# Substitutions in a minibinder against a Comamonadaceae DUF4304 protein

The binder covers a surface of strands, loops and a short helical segment on a DUF4304 domain-containing protein from Comamonadaceae, where aromatic side chains lie among polar and charged ones. All structures and binding effects described here are computed, and none is an experimental measurement.

Target sequence: MSAISQRIDAIVRQALAQPLKEQGFERQGRSFRRAEGGGRIAVLQVQGNKWNYGDSGRFTVNLGIWQPMPGQPLLQRPKEYECQTRQRIGFLLPEYRQDHWWQLDAHTDDAAMAQALRQAVLEHGLPWFEAQRPPAVTPLAEGWLTRLRRWLQQRMRRGQRGD

Starting binder, 80 residues: GLTLTELFIIFRRLYRRRFYRRWRLAGADPSSPLARATFENRAKARFQNMVEESGSSAELLAAILEDAASADDDDDALAQ

Predicted starting complex, target first:
Amino acid sequence: MSAISQRIDAIVRQALAQPLKEQGFERQGRSFRRAEGGGRIAVLQVQGNKWNYGDSGRFTVNLGIWQPMPGQPLLQRPKEYECQTRQRIGFLLPEYRQDHWWQLDAHTDDAAMAQALRQAVLEHGLPWFEAQRPPAVTPLAEGWLTRLRRWLQQRMRRGQRGD
Amino acid sequence: GLTLTELFIIFRRLYRRRFYRRWRLAGADPSSPLARATFENRAKARFQNMVEESGSSAELLAAILEDAASADDDDDALAQ
Repeated sequence: MSAISQRIDAIVRQALAQPLKEQGFERQGRSFRRAEGGGRIAVLQVQGNKWNYGDSGRFTVNLGIWQPMPGQPLLQRPKEYECQTRQRIGFLLPEYRQDHWWQLDAHTDDAAMAQALRQAVLEHGLPWFEAQRPPAVTPLAEGWLTRLRRWLQQRMRRGQRGD
Repeated sequence: GLTLTELFIIFRRLYRRRFYRRWRLAGADPSSPLARATFENRAKARFQNMVEESGSSAELLAAILEDAASADDDDDALAQ
């Protein structure tokens, strides 16, 4: 295990281990999983250098929801890339709205980095998981015509998005 | 050196064997269209992650070979 990989592991633990445990997640390395009800599993994975590449490295955060589907094997600990719904955190960060990687080098302040990671996850990652929960008032047996009508109404009402 | 396309072809071939073995051991139908769609999506997603975790094509090839030799999917194999 490289020195940069060990630094990333320490940053992840310092930033996320306690806050995500308080939110019901269980940690496995750089991955955190929480049962969401109905067999759904929320997955948060810090993705970063695993191989030695000098004194520099980078990491990002992948979010996912895995759910049981007919004909698919049940997974107890789905990996992020096994989730049917996936989101890279950078697209959720107001200052970026695109893929974002935190960069590490020999001069990086790891405590400040851990604070930045924690803030991004708590302020933007956790709300994303809440937004993926099924609405309590929407029936599971909602018909396709109702979904189509809703989709069309949303298209007719949406103005041009700034971006 | 190997191109990104050639590396994906190598990875995809090796991952396919592991994916379908796990799929079959869990009692799911390996011939179903769902199996193929799931395989294709997961192979691309895993490979993209490996590319992003690697600093060179040599590191990516090493990662592909280590992934293929590993039993690191043990948590799913032991659970079922």

Binder helix 2 runs from target Q72, past Y81, to Q47 and R88. The end of helix 1 covers target P73, helix 3 lies against target W51, and helix 4 reaches target K79. Each mutant is built on and compared with the reference, the best design so far, initially the starting binder.

## A45Y/R46M

A45Y/R46M is predicted to weaken binding greatly. Both original helix 2 residues rest against target Y81, and the mutant has no reliable pose. Tyrosine may be too large for the space alanine occupies, but the two effects cannot be separated.

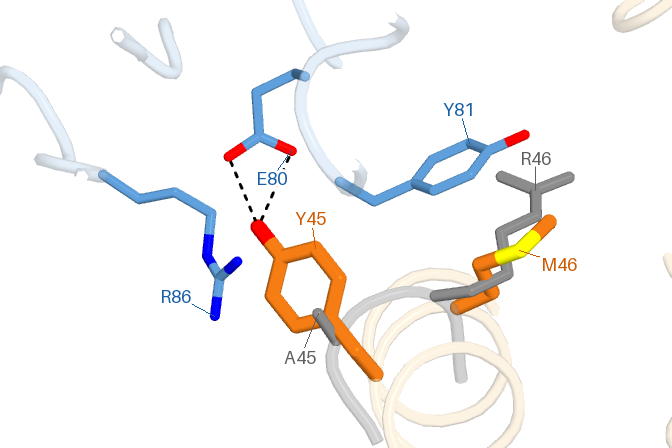
A45Y/R46M near target E80, Y81 and R86, with old side chains gray, new ones orange and target residues blue. Throughout, dashed lines are the polar contacts of just the one model drawn; a bond that most other predictions lack is treated as absent in the text.

## R46Q/E52Q

R46Q/E52Q ranks far lower than the reference. Binder E52, in helix 2, forms a salt bridge with target R88, hydrogen-bonds to Q47 and R58, and touches W101. Binder R46 lies near the like-charged target K50. The mutant cannot be placed confidently, which suggests that any relief of repulsion is outweighed, perhaps by loss of the salt bridge.

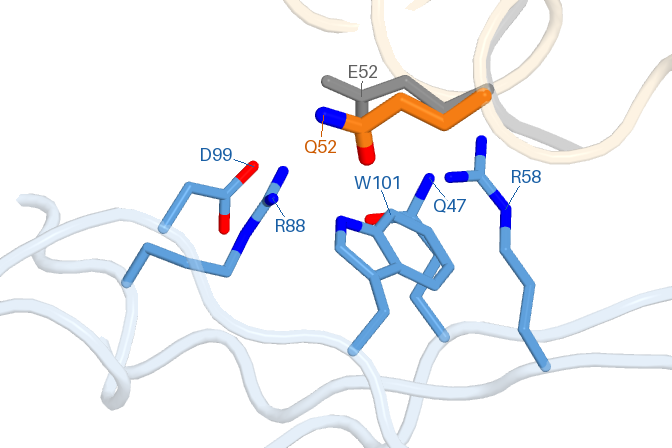
E52Q overlaid on the reference pose, with target Q47, R58, R88, D99 and W101.

## T38H/E53L/E59S/A79N

With T38H/E53L/E59S/A79N, predicted binding is sharply reduced. In the reference, binder T38 hydrogen-bonds to target Q72, while binder E53 and E59 lie against target Q47 and W51, respectively. Binder A79 has no stable contact. The mutant's pose is uncertain, and no single substitution can be blamed.

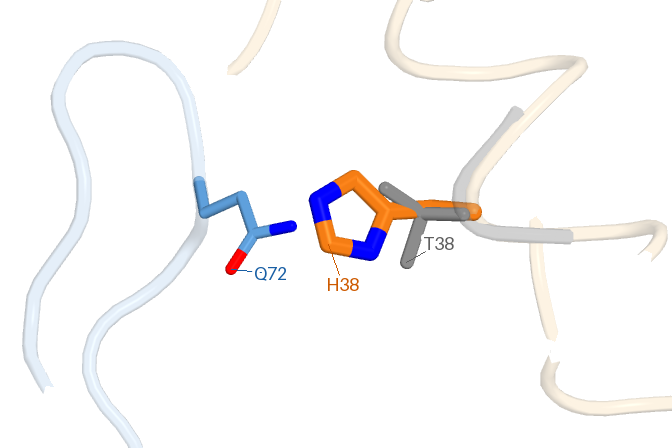
T38H overlaid on the reference pose, beside target Q72.

## G55D/A77N

G55D/A77N is predicted to strengthen binding and becomes the reference. Binder G55, in the loop after helix 2, only grazes target Y53, whereas aspartate forms a salt bridge with target R58 and a hydrogen bond to target N49. In helix 4, A77 has no steady partner, but asparagine pairs backbone to backbone with target Q76, lies against target R77 and hydrogen-bonds to its backbone.

The pose also shifts. Binder E53 gains contacts with target G48 and N49, binder S54 bonds to target R58, and binder A63 loses its packing against target W51. The added polar contacts plausibly explain the gain, though neither substitution is isolated.

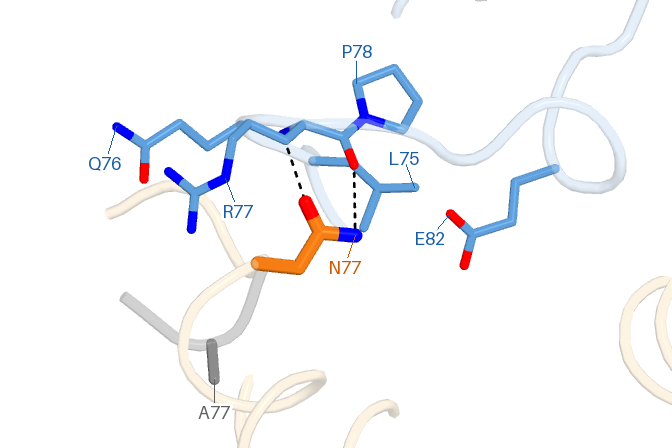
A77N near target Q76, R77 and P78, with the old binder overlaid on the new pose.

## A26L

A26L makes the modelled interface deteriorate severely. The alanine, at the end of helix 1, sits against target P73, and the leucine mutant has no dependable pose. This close approach probably leaves room for little more than a methyl group.

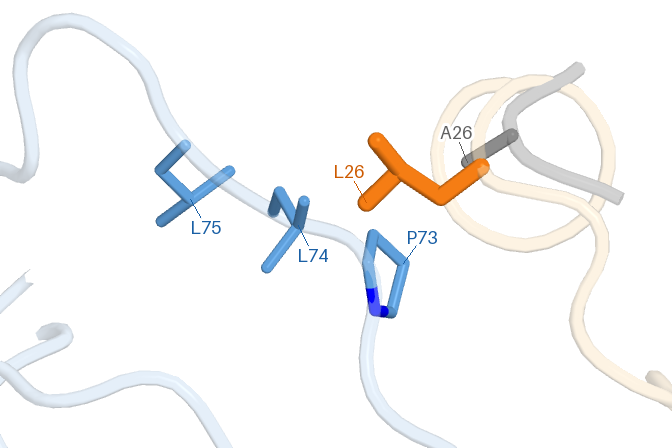
A26L overlaid on the reference pose, with target P73, L74 and L75.

## W23L/E53N/A58L/E59T

W23L/E53N/A58L/E59T ranks far lower. In the reference, binder W23 covers target Q72 and P73, binder E53 follows target Q47 to N49, and binder E59 spans target W51 to Y53. Binder A58 makes only marginal contact. Shrinking three contacting side chains may remove too much surface, but the mutant's placement is too uncertain to tell.

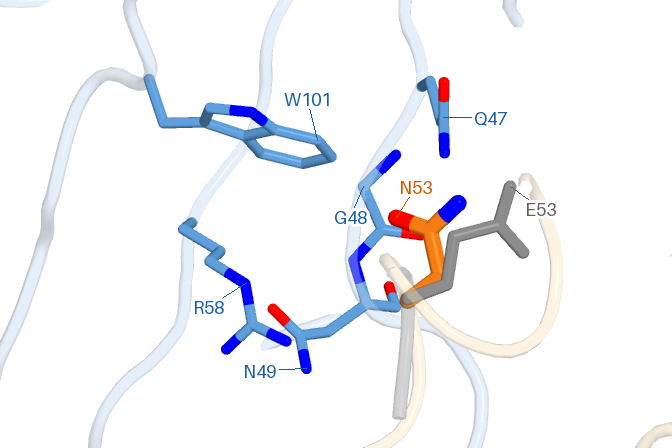
E53N overlaid on the reference pose, with target Q47, G48 and N49.

## A28Q/D76E

A28Q/D76E is predicted to impair binding greatly. Binder A28, in the loop after helix 1, touches target P73, while D76 in helix 4 scarcely reaches target Q76 and R77. No reliable complex emerges, and these modest contacts do not explain so large a loss.

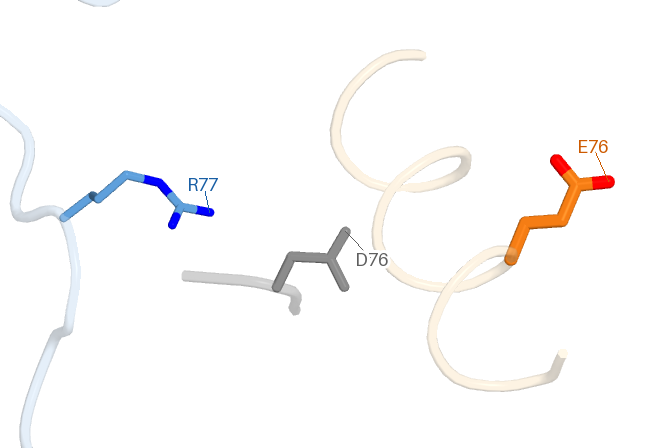
D76E overlaid on the reference pose, beside target R77.

## W23I/R46M/E59H/E66L

For W23I/R46M/E59H/E66L, predicted binding is much reduced. The substitutions affect separate patches: binder W23 meets target Q72 and P73, binder R46 meets target Y81, and both helix 3 glutamates meet target W51. Without a trustworthy pose, the loss cannot be traced to one patch.

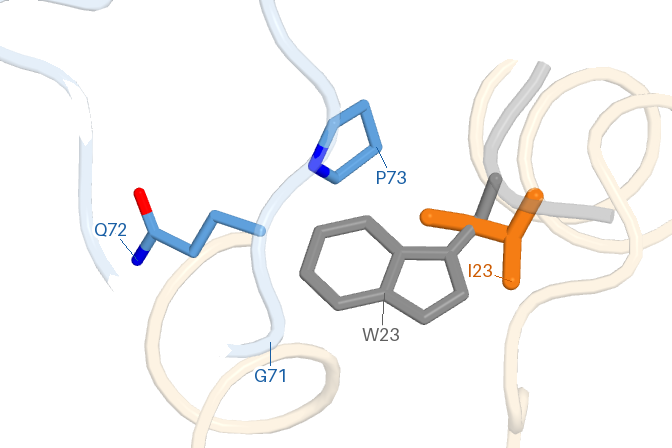
W23I overlaid on the reference pose, with target G71, Q72 and P73.

## R22Y/E53N

R22Y/E53N ranks far below the reference. Binder R22, in helix 1, forms a salt bridge with target E82 that tyrosine cannot replace, and E53N again shortens a side chain lying on target Q47 and G48. Either could account for the loss of a well-defined pose.

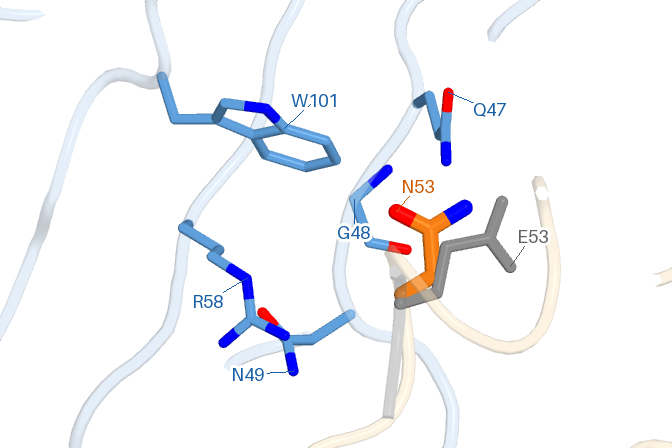
E53N overlaid on the reference pose, near target Q47, G48, N49 and R58.

## R46K/N49Y

R46K/N49Y leaves predicted binding essentially unchanged and is not carried forward. Lysine keeps the arginine's contact with target Y81 and adds a hydrogen bond to it. Tyrosine at binder position 49, in helix 2, retains the asparagine's bonds to target Q47 and E80 and also reaches Q45, N62 and Y81. Additional contacts therefore need not raise the ranking.

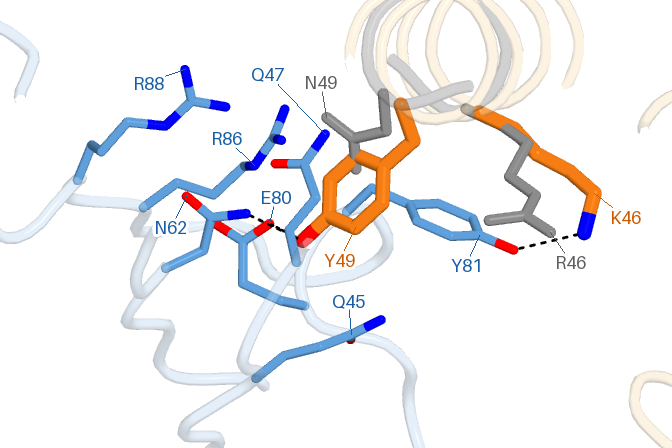
R46K/N49Y with target Q45, Q47, N62, E80 and Y81.

## E52Q

E52Q alone is predicted to weaken binding greatly. Glutamine preserves the size of glutamate and can still hydrogen-bond, yet the mutant has no reliable pose. The salt bridge to target R88 thus appears to matter far more than any repulsion from nearby target D99.

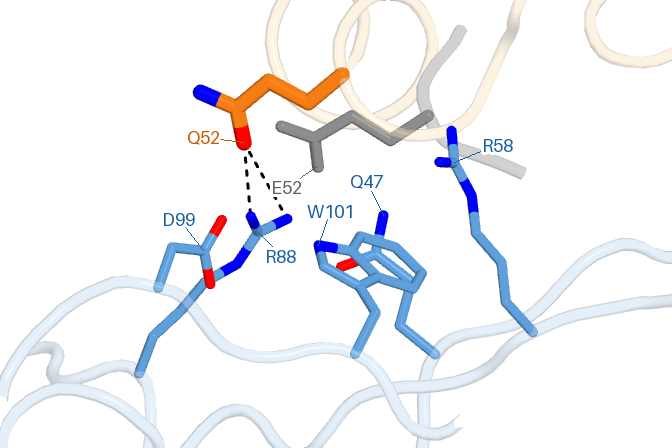
E52Q with target Q47, R58, R88, D99 and W101.

## E53R/D55Y

With E53R/D55Y, the modelled interface deteriorates markedly. Binder D55 can no longer form its salt bridge with target R58, and a long cation replaces the glutamate beside target Q47 and G48. The mutant's placement is uncertain, but removing two acids near target K50 and R58 probably spoils the charge match.

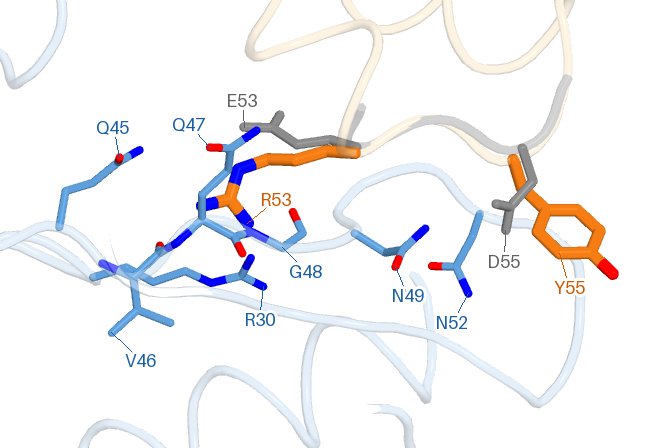
E53R/D55Y overlaid on the reference pose, with target R30, Q47, G48, N49 and N52.

## A28L/E59N

A28L/E59N ranks much lower. Leucine adds bulk beside target P73, while asparagine shortens the binder glutamate that lies along target W51 to Y53 and bonds to the Y53 backbone. No dependable pose is available to distinguish these effects.

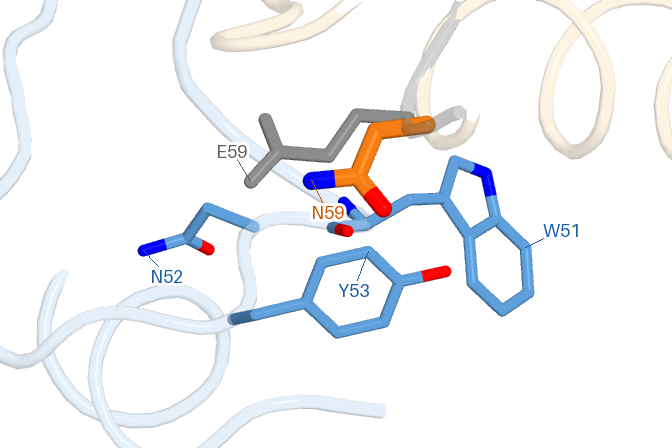
E59N overlaid on the reference pose, with target W51, N52 and Y53.

## A26M

A26M is predicted to impair binding severely. Like leucine, methionine gives no confident placement when it replaces the alanine against target P73. Since even an unbranched, flexible side chain fares poorly, size is the likely constraint.

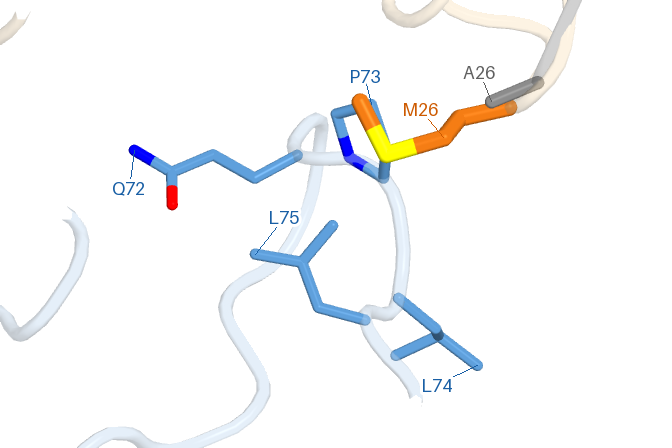
A26M overlaid on the reference pose, with target Q72, P73, L74 and L75.

## E52K/L78F

E52K/L78F greatly reduces predicted binding. Lysine puts a positive charge where binder E52 pairs with target R88, whereas binder L78 only brushes target P73 to Q76. The pose is unresolved, but given the E52Q result, charge reversal is the likelier cause.

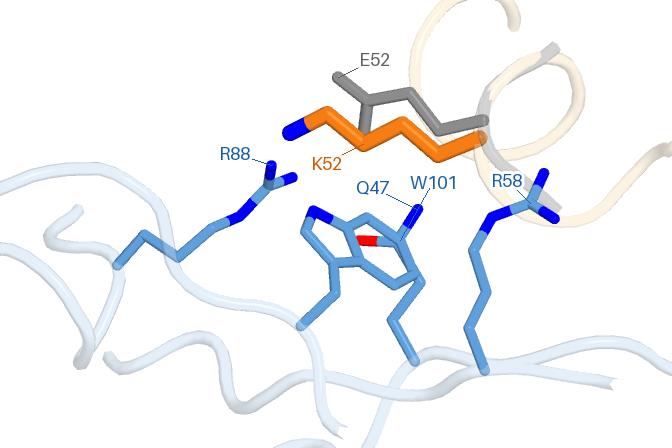
E52K overlaid on the reference pose, with target Q47, R58, R88 and W101.

## E52D/A79V

E52D/A79V ranks about level with the reference, which is retained. Aspartate keeps the salt bridge to target R88 and the contacts with R58 and W101, supporting the importance of a negative charge here. Binder E53 takes over the hydrogen bond to target Q47. Valine, in the binder's tail, extends the packing from target L74 to L75 and Q76, a gain perhaps offset by hydrogen bonds lost at binder S54 and D55.

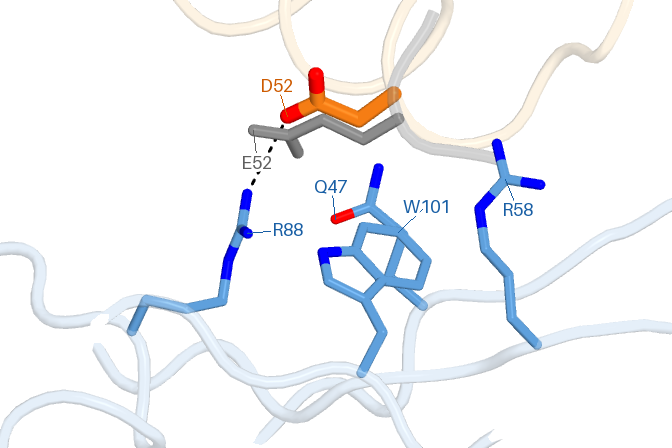
E52D with target Q47, R58, R88 and W101.

## R46K

R46K alone is predicted to improve binding and is carried forward. Both arginine and lysine lie against target Y81, but lysine also hydrogen-bonds to it, which may explain the gain. The comparison with R46K/N49Y suggests that N49Y cancels this benefit despite its extra contacts.

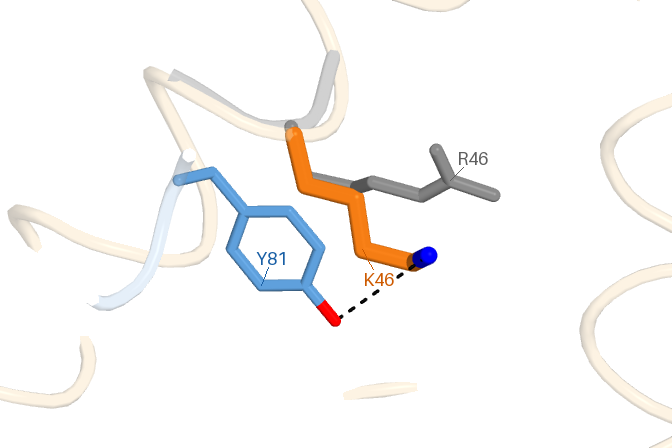
R46K beside target Y81.

## Y15F/A28M/R42Q/A63D

With Y15F/A28M/R42Q/A63D, the modelled interface improves, and the mutant becomes the reference. Binder F15 in helix 1 settles against target Y81, and binder D63 in helix 3 against target W51, where their predecessors hardly touch. Binder M28 extends the alanine's contact with target P73 to G71 and Q72. Binder Q42, in helix 2, gives up the salt bridge to target E82 but still lies against Y81 and E82.

Elsewhere, binder E53 gains a salt bridge with target K50, binder L78 gains a backbone hydrogen bond to target Q76, and binder E59 leaves target N52. Broader packing may underlie the improvement, but no substitution can be credited alone.

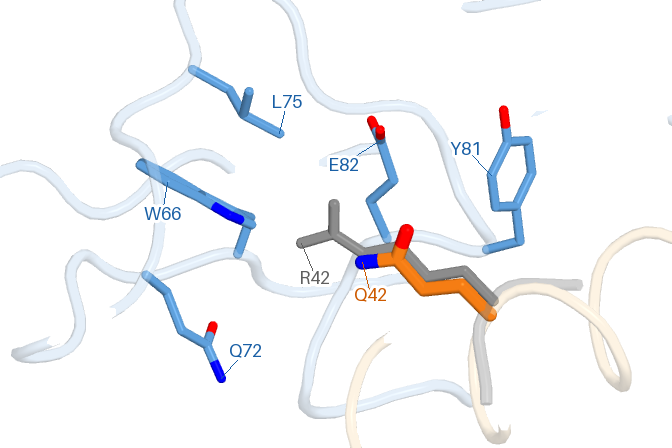
R42Q with target W66, Q72, L75, Y81 and E82.

## Final design and target preferences

The best design carries Y15F/A28M/R42Q/R46K/G55D/A63D/A77N and ranks far higher than the starting binder.

Final sequence: GLTLTELFIIFRRLFRRRFYRRWRLAGMDPSSPLARATFENQAKAKFQNMVEESDSSAELLADILEDAASADDDDDNLAQ

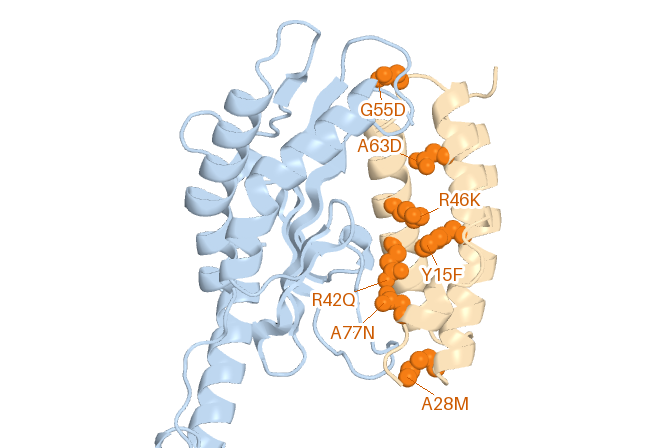
The final complex, with the target pale blue, the binder pale orange and side chains that differ from the start as orange spheres.

The predictions favor an acidic stretch at the end of binder helix 2 and the following loop, where E52, E53 and D55 pair with target R88, K50 and R58, respectively. The evidence is clearest at position 52, where glutamine alone is very damaging and aspartate is tolerated alongside A79V.

Around target Y81, the favored binder presents F15, Q42, a small A45 and K46, with lysine preferred to arginine. Over target G71 to P73, it keeps aromatic W23 and polar T38, and position 26 appears to need a small side chain. Position 28 accepts methionine, so bulk alone does not explain the poor mutants containing glutamine or leucine there. Binder E59, D63 and E66 line target W51, and binder N77 to A79 hydrogen-bond along the target loop from L74 to R77, although these positions are varied only in combination.

The predictions argue against neutralizing or reversing the charge at binder position 52, enlarging A26, or placing tyrosine at position 49 merely to add contacts. More tentatively, they disfavor replacing binder W23, E53 or E59.